# A nanobody against the strands of YciA

The site on the acyl-CoA thioester hydrolase YciA poses a problem of mixed chemistry. Its strands display acidic, basic and nonpolar side chains close together, so a binder that covers the greasy parts must also accommodate the charges beside them.

Target: MTEQNLCPSGTLSLQTLAMPADTNANGDIFGGWMMGQMDLGSSVLARTRARGRVTTVAVEGMTFHKPVHVGDLVSIYADMLREGTTSMRIGVEVWVTRQPGGEVLKVTEAVFTFVAVDISGKKRPLPAQE

Starting nanobody: EVQLVESGGRLVRTGGSLRLSCAASGYTSNTHAMGWFRQAPGKEREVVAAIFILTGETWYADSVKGRFTISRDNAKNTVYLQMNSLKPEDTAVYYCARKVRLRYGGGLKVTADYWGQGTQVTVSS

Backbone model:
Amino acid sequence: MTEQNLCPSGTLSLQTLAMPADTNANGDIFGGWMMGQMDLGSSVLARTRARGRVTTVAVEGMTFHKPVHVGDLVSIYADMLREGTTSMRIGVEVWVTRQPGGEVLKVTEAVFTFVAVDISGKKRPLPAQE
Amino acid sequence: EVQLVESGGRLVRTGGSLRLSCAASGYTSNTHAMGWFRQAPGKEREVVAAIFILTGETWYADSVKGRFTISRDNAKNTVYLQMNSLKPEDTAVYYCARKVRLRYGGGLKVTADYWGQGTQVTVSS
Repeated sequence: MTEQNLCPSGTLSLQTLAMPADTNANGDIFGGWMMGQMDLGSSVLARTRARGRVTTVAVEGMTFHKPVHVGDLVSIYADMLREGTTSMRIGVEVWVTRQPGGEVLKVTEAVFTFVAVDISGKKRPLPAQE
Repeated sequence: EVQLVESGGRLVRTGGSLRLSCAASGYTSNTHAMGWFRQAPGKEREVVAAIFILTGETWYADSVKGRFTISRDNAKNTVYLQMNSLKPEDTAVYYCARKVRLRYGGGLKVTADYWGQGTQVTVSS
């Protein structure tokens, strides 16, 4: 089955360049590094919604469609999918702009789950939203 | 261009069953939910069921739990709503939706970015 290329879903949350320091021994960008960028990027949305401290409790449905290359501009898009009393499920898409040609494509996606916590780390309800 | 085409709505007797289908084209996002909404005459559109594409997690309105089942065939990019034990209160136009979000805002708040044209379901006595 062939999927059409899509525009990013959600709001741009984080941009960074993939650098040689982010590669594994084979010269490929680490999947773990990518997960870290996704966590950081999605946490911005989560902290904003929770108006405070959050913690990551799960990552689901991680799909690596295409590799990330050194020099790619990595863009993390986040969108709120579902809220519970204390929890937030955030859809995360990773898009790259290839250098030098400027090609834009989706390389990774996942769902990150955050929980709002108070200063002591205990779960707390999300604030009301309009 | 995103298109959602519902089918399967018809007249059915109380206690009967019906399966709705929604074929999606022109846009595939793997992070958001697809779902079913309904609108009875004179009432606001309400969410019925949703399925999150990447995780398979489902959500149901209390009024349909245990009677309705949402499912997806990823290969066909199609979402189904199996409706069992139908009641006259289920009579409505049923809409398929995409990029469904289930948010908290002083109660459950549900949004969607793309909508189908709807299919009529009528449940008679």

All structures and binding outcomes here were computed, and none was measured. Numbering is sequential along each chain and follows no antibody scheme. Each variant carried edits to the best binder so far, called the parent, and was compared with it.

## CDR3 along the target strand

The first edit was L to D at position 102. The leucine lay against target R82, and its backbone hydrogen-bonded to those of target L81 and E83. The variant was predicted to bind far more weakly. It could not be placed reliably, perhaps because a carboxylate near acidic residues disrupted the backbone pairing.

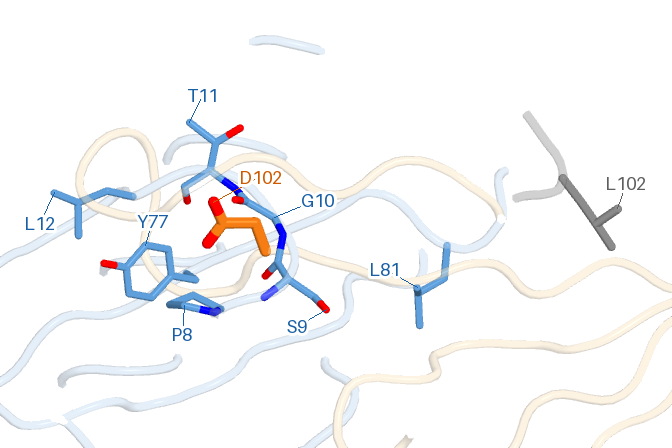
L to D at position 102 on the parent's pose, with the old side chain gray, the new one orange, and target residues including S9, Y77 and L81 blue. Throughout, dashed lines are the polar contacts of just the one model drawn; some don't hold up in repeat predictions, and the text doesn't count them.

T to I at position 28 came with R to Y at position 103. Binder T28 grazed target Q4 and L6, while R103 contacted target M80 and formed a salt bridge with E83, close to the like charge of R49. The pair scored far below the parent. No dependable pose emerged, and neither edit could be blamed alone.

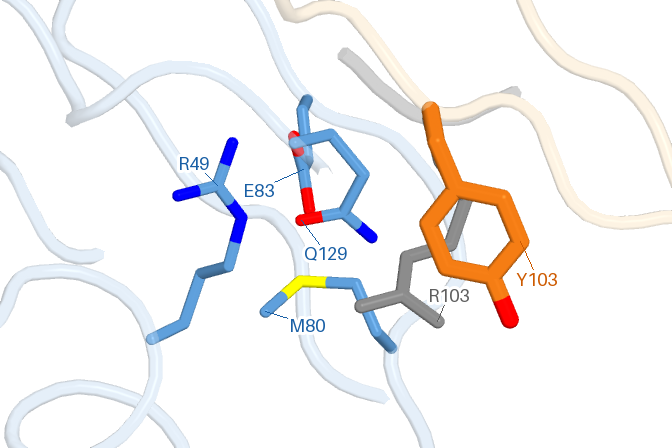
R to Y at position 103, near target R49, M80 and E83.

## CDR2 and its surroundings

In CDR2, T to N at position 55 replaced a threonine resting on target E60 and V111. This was predicted to strengthen binding, and the variant became the parent. The asparagine only skimmed target E60 and R89, but the pose shifted: binder S29 replaced N30 in hydrogen-bonding to target E109, and binder T31 left target G91 for E109 and A110. The gain may have come from this repositioning.

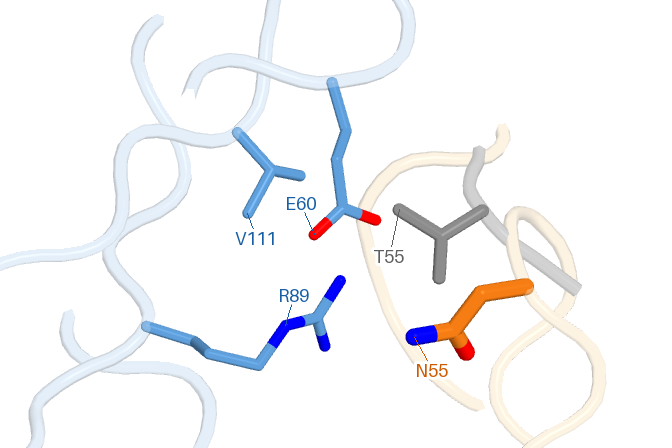
T to N at position 55, near target E60, R89 and V111.

The next variant combined F to R at position 52 with Y to Q at position 114. The phenylalanine covered target L81 and R82, and the tyrosine lightly brushed target L6. It was expected to be a much weaker binder and had no trustworthy pose. An arginine facing target R82 could have been repelled, although that edit was not isolated.

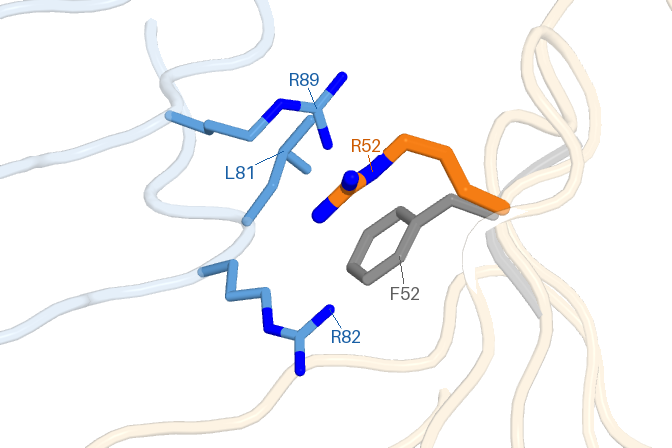
F to R at position 52 on the parent's pose, near target L81, R82 and R89.

## Around target S9 and D79

W to E at position 59 accompanied K to N at position 99. The tryptophan just reached target R82, and the lysine hydrogen-bonded to target S9. Predicted binding was about unchanged, so the parent stayed. Binder E59 formed a salt bridge with target R82, and N99 kept the bond to target S9. Binder L102 and R103 lost polar contacts, however, possibly cancelling any gain.

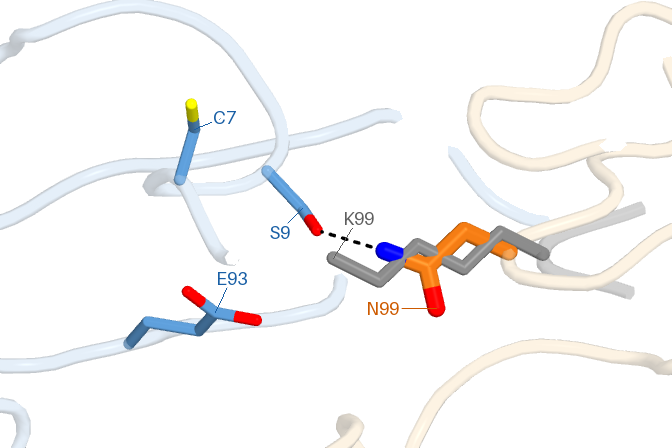
K to N at position 99, near target C7, S9 and E93.

H to Y at position 32 altered a CDR1 residue that hydrogen-bonded to target D79 and leaned on L81. The variant scored level with the parent and was not kept. Tyrosine preserved both interactions and also reached target S9, suggesting that either polar ring could do this job.

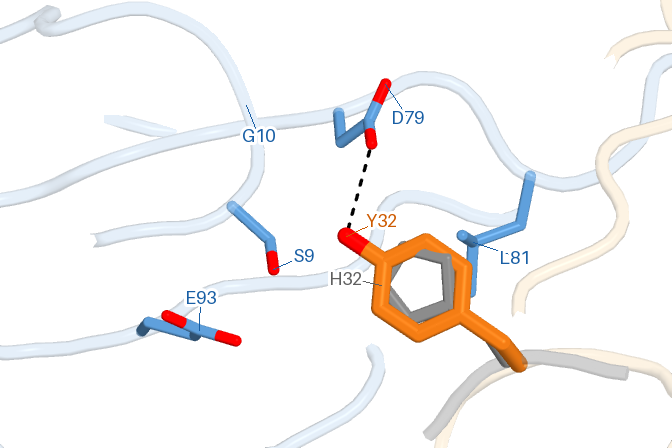
H to Y at position 32, near target S9, D79 and L81.

S to Y at position 29 was paired with K to T at position 99. The old residues hydrogen-bonded to target E109 and S9, respectively. Together the edits were predicted to weaken binding greatly, leaving no reliable pose. Tyrosine may have been too bulky, or threonine too short to reach its partner.

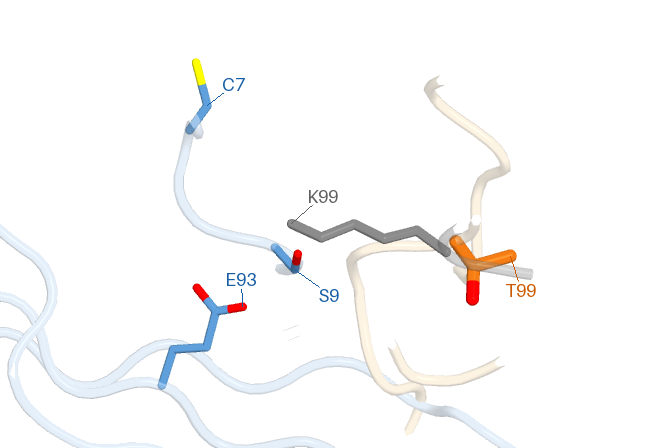
K to T at position 99 on the parent's pose, near target C7, S9 and E93.

L to D at position 102 was then tried in the parent carrying N55, where the leucine still met target R82 and paired with the backbone of L81 and E83. The variant scored far below the parent. Its placement was again uncertain, suggesting that aspartate suited neither arrangement of the interface.

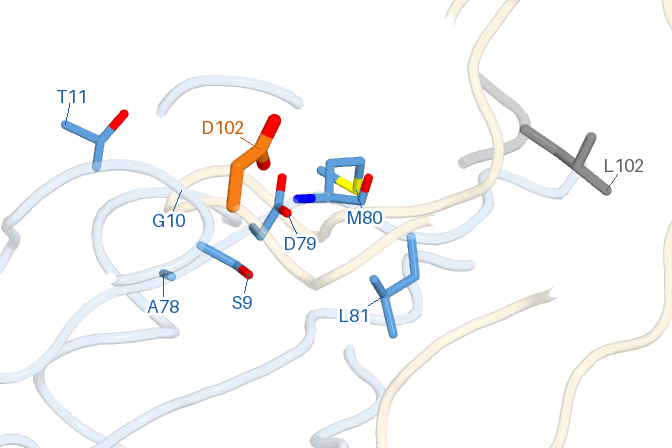
L to D at position 102 on the parent's pose, near target D79, M80 and L81.

## The patch at target V111 and the tail at Q129

T to I at position 31 came with G to S at position 105. The threonine sat against target E109, A110 and V111, while the glycine grazed target Q129. This variant was predicted to bind more tightly and became the parent. Isoleucine kept those contacts and added target G91, serine stayed marginal, and binder E57 gained a salt bridge with target R89. Fuller nonpolar packing was a plausible cause, though this comparison alone could not separate the edits.

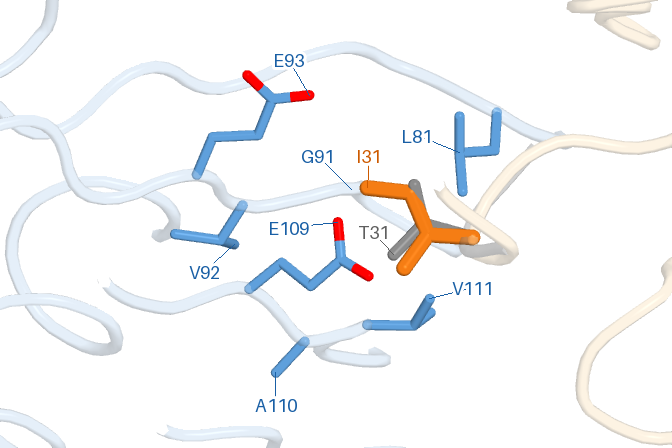
T to I at position 31, near target G91, E109, A110 and V111.

S to G at position 105 reversed one of those edits, removing a serine that scarcely met target Q129. The variant scored about the same, and the parent retained S105. Glycine made a backbone hydrogen bond to target Q129 without evident benefit. Because the serine was dispensable, binder I31 probably explained the preceding gain.

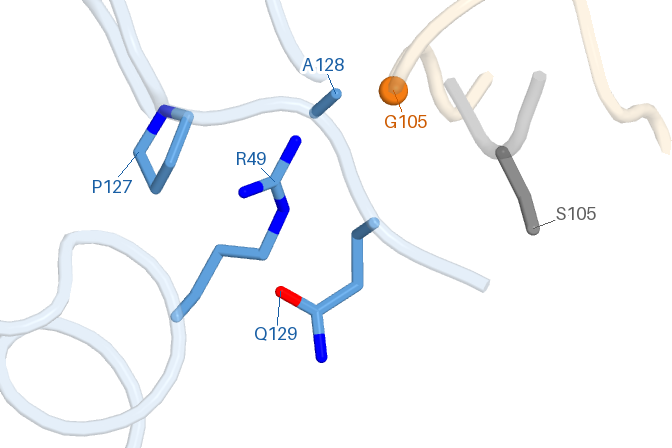
S to G at position 105, near target R49, A128 and Q129.

L to Q at position 54 was combined with S to N at position 105. The leucine contacted target E60, G61 and V111, and the serine brushed target Q129. The result was expected to be a weaker binder. Glutamine lost target V111, while asparagine only skimmed target Q129 and E130. Lost nonpolar contact seemed the likelier cause, but either edit could have contributed.

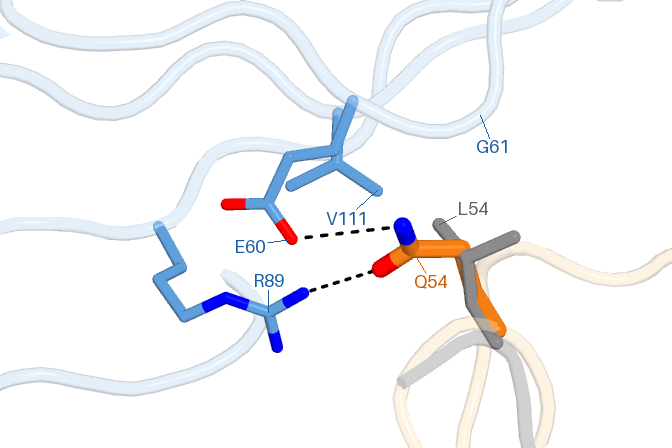
L to Q at position 54, near target E60, G61 and V111.

## Across the CDR3 loop

R to N at position 103 replaced an arginine that now formed a salt bridge with target D79, lay against M80 and hydrogen-bonded to its backbone. The edit was predicted to weaken binding. Asparagine still touched target M80 but made neither polar interaction, and binder E57, L102 and Y104 also lost contacts. New contacts from binder K99 apparently could not make up for arginine's reach and charge.

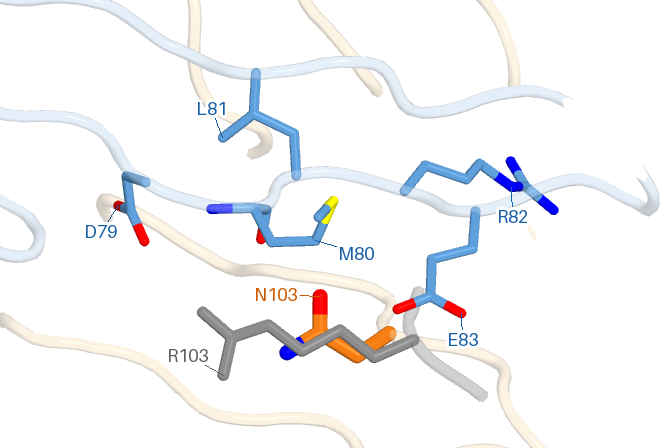
R to N at position 103, near target D79, M80 and E83.

G to A at position 106 added a methyl group where the binder's backbone hydrogen-bonded to that of target Q129. Predicted binding hardly moved, and the parent stayed. Alanine kept only a glancing contact, so that bond to the target's tail probably contributed little.

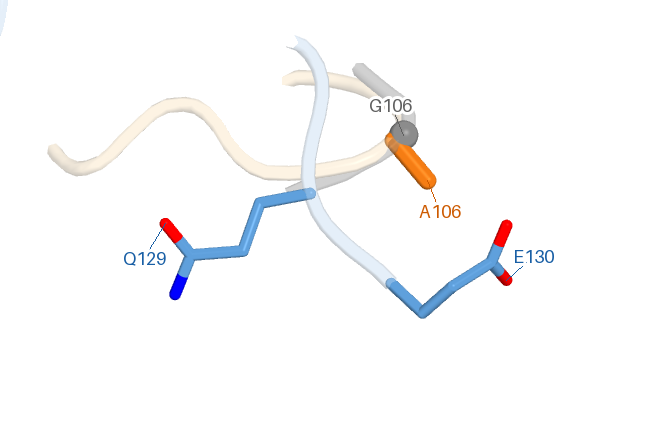
G to A at position 106, near target Q129 and E130.

R to Y at position 101 exchanged an arginine that rested on target D79 and formed a salt bridge with it. The variant scored above the parent and replaced it. Tyrosine hydrogen-bonded to target D79 and lay against both D79 and L81, while binder W59 settled onto target R82. An exposed salt bridge competes with water, so a ring offering both polar and nonpolar contact may have been worth more.

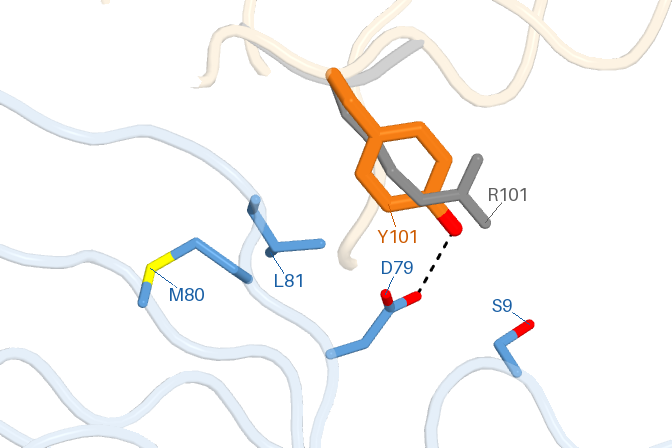
R to Y at position 101, near target D79 and L81.

K to L at position 99 removed the amine that hydrogen-bonded to target S9. The variant was predicted to bind much more weakly and could not be positioned with confidence. Leucine's side chain cannot make that bond, whereas asparagine had kept it, so the position seemed to need a polar group within reach of the serine.

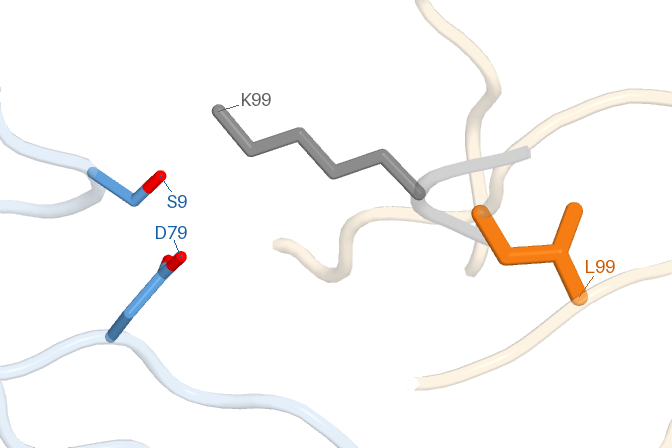
K to L at position 99 on the parent's pose, near target S9 and D79.

## The whole interface

The best design carried T to I at position 31, T to N at position 55, R to Y at position 101 and G to S at position 105. It was predicted to bind far more tightly than the starting nanobody, with moderate confidence in its modelled interface.

Final sequence: EVQLVESGGRLVRTGGSLRLSCAASGYTSNIHAMGWFRQAPGKEREVVAAIFILNGETWYADSVKGRFTISRDNAKNTVYLQMNSLKPEDTAVYYCARKVYLRYSGGLKVTADYWGQGTQVTVSS

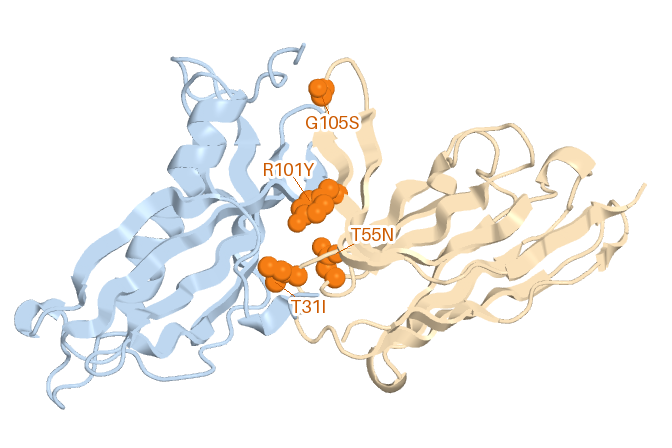
The final complex, with the target pale blue, the binder pale orange and the side chains that differ from the start as orange spheres.

The predictions favored nonpolar side chains at binder positions 31 and 54, around target V111, and rings at 32, 52 and 101, around target L81, with those at 32 and 101 hydrogen-bonding to target D79. They also favored leucine at 102 along the target strand, arginine at 103, and a polar residue at 99 that reached target S9. Asparagine was preferred to threonine at 55, perhaps through its effect on the pose, while small substitutions at 105 and 106 mattered little.

The clearest choices to avoid were aspartate at 102, leucine at 99 and asparagine at 103. Arginine at 52 and glutamine at 54 were also suspect, though each was tried only alongside another edit.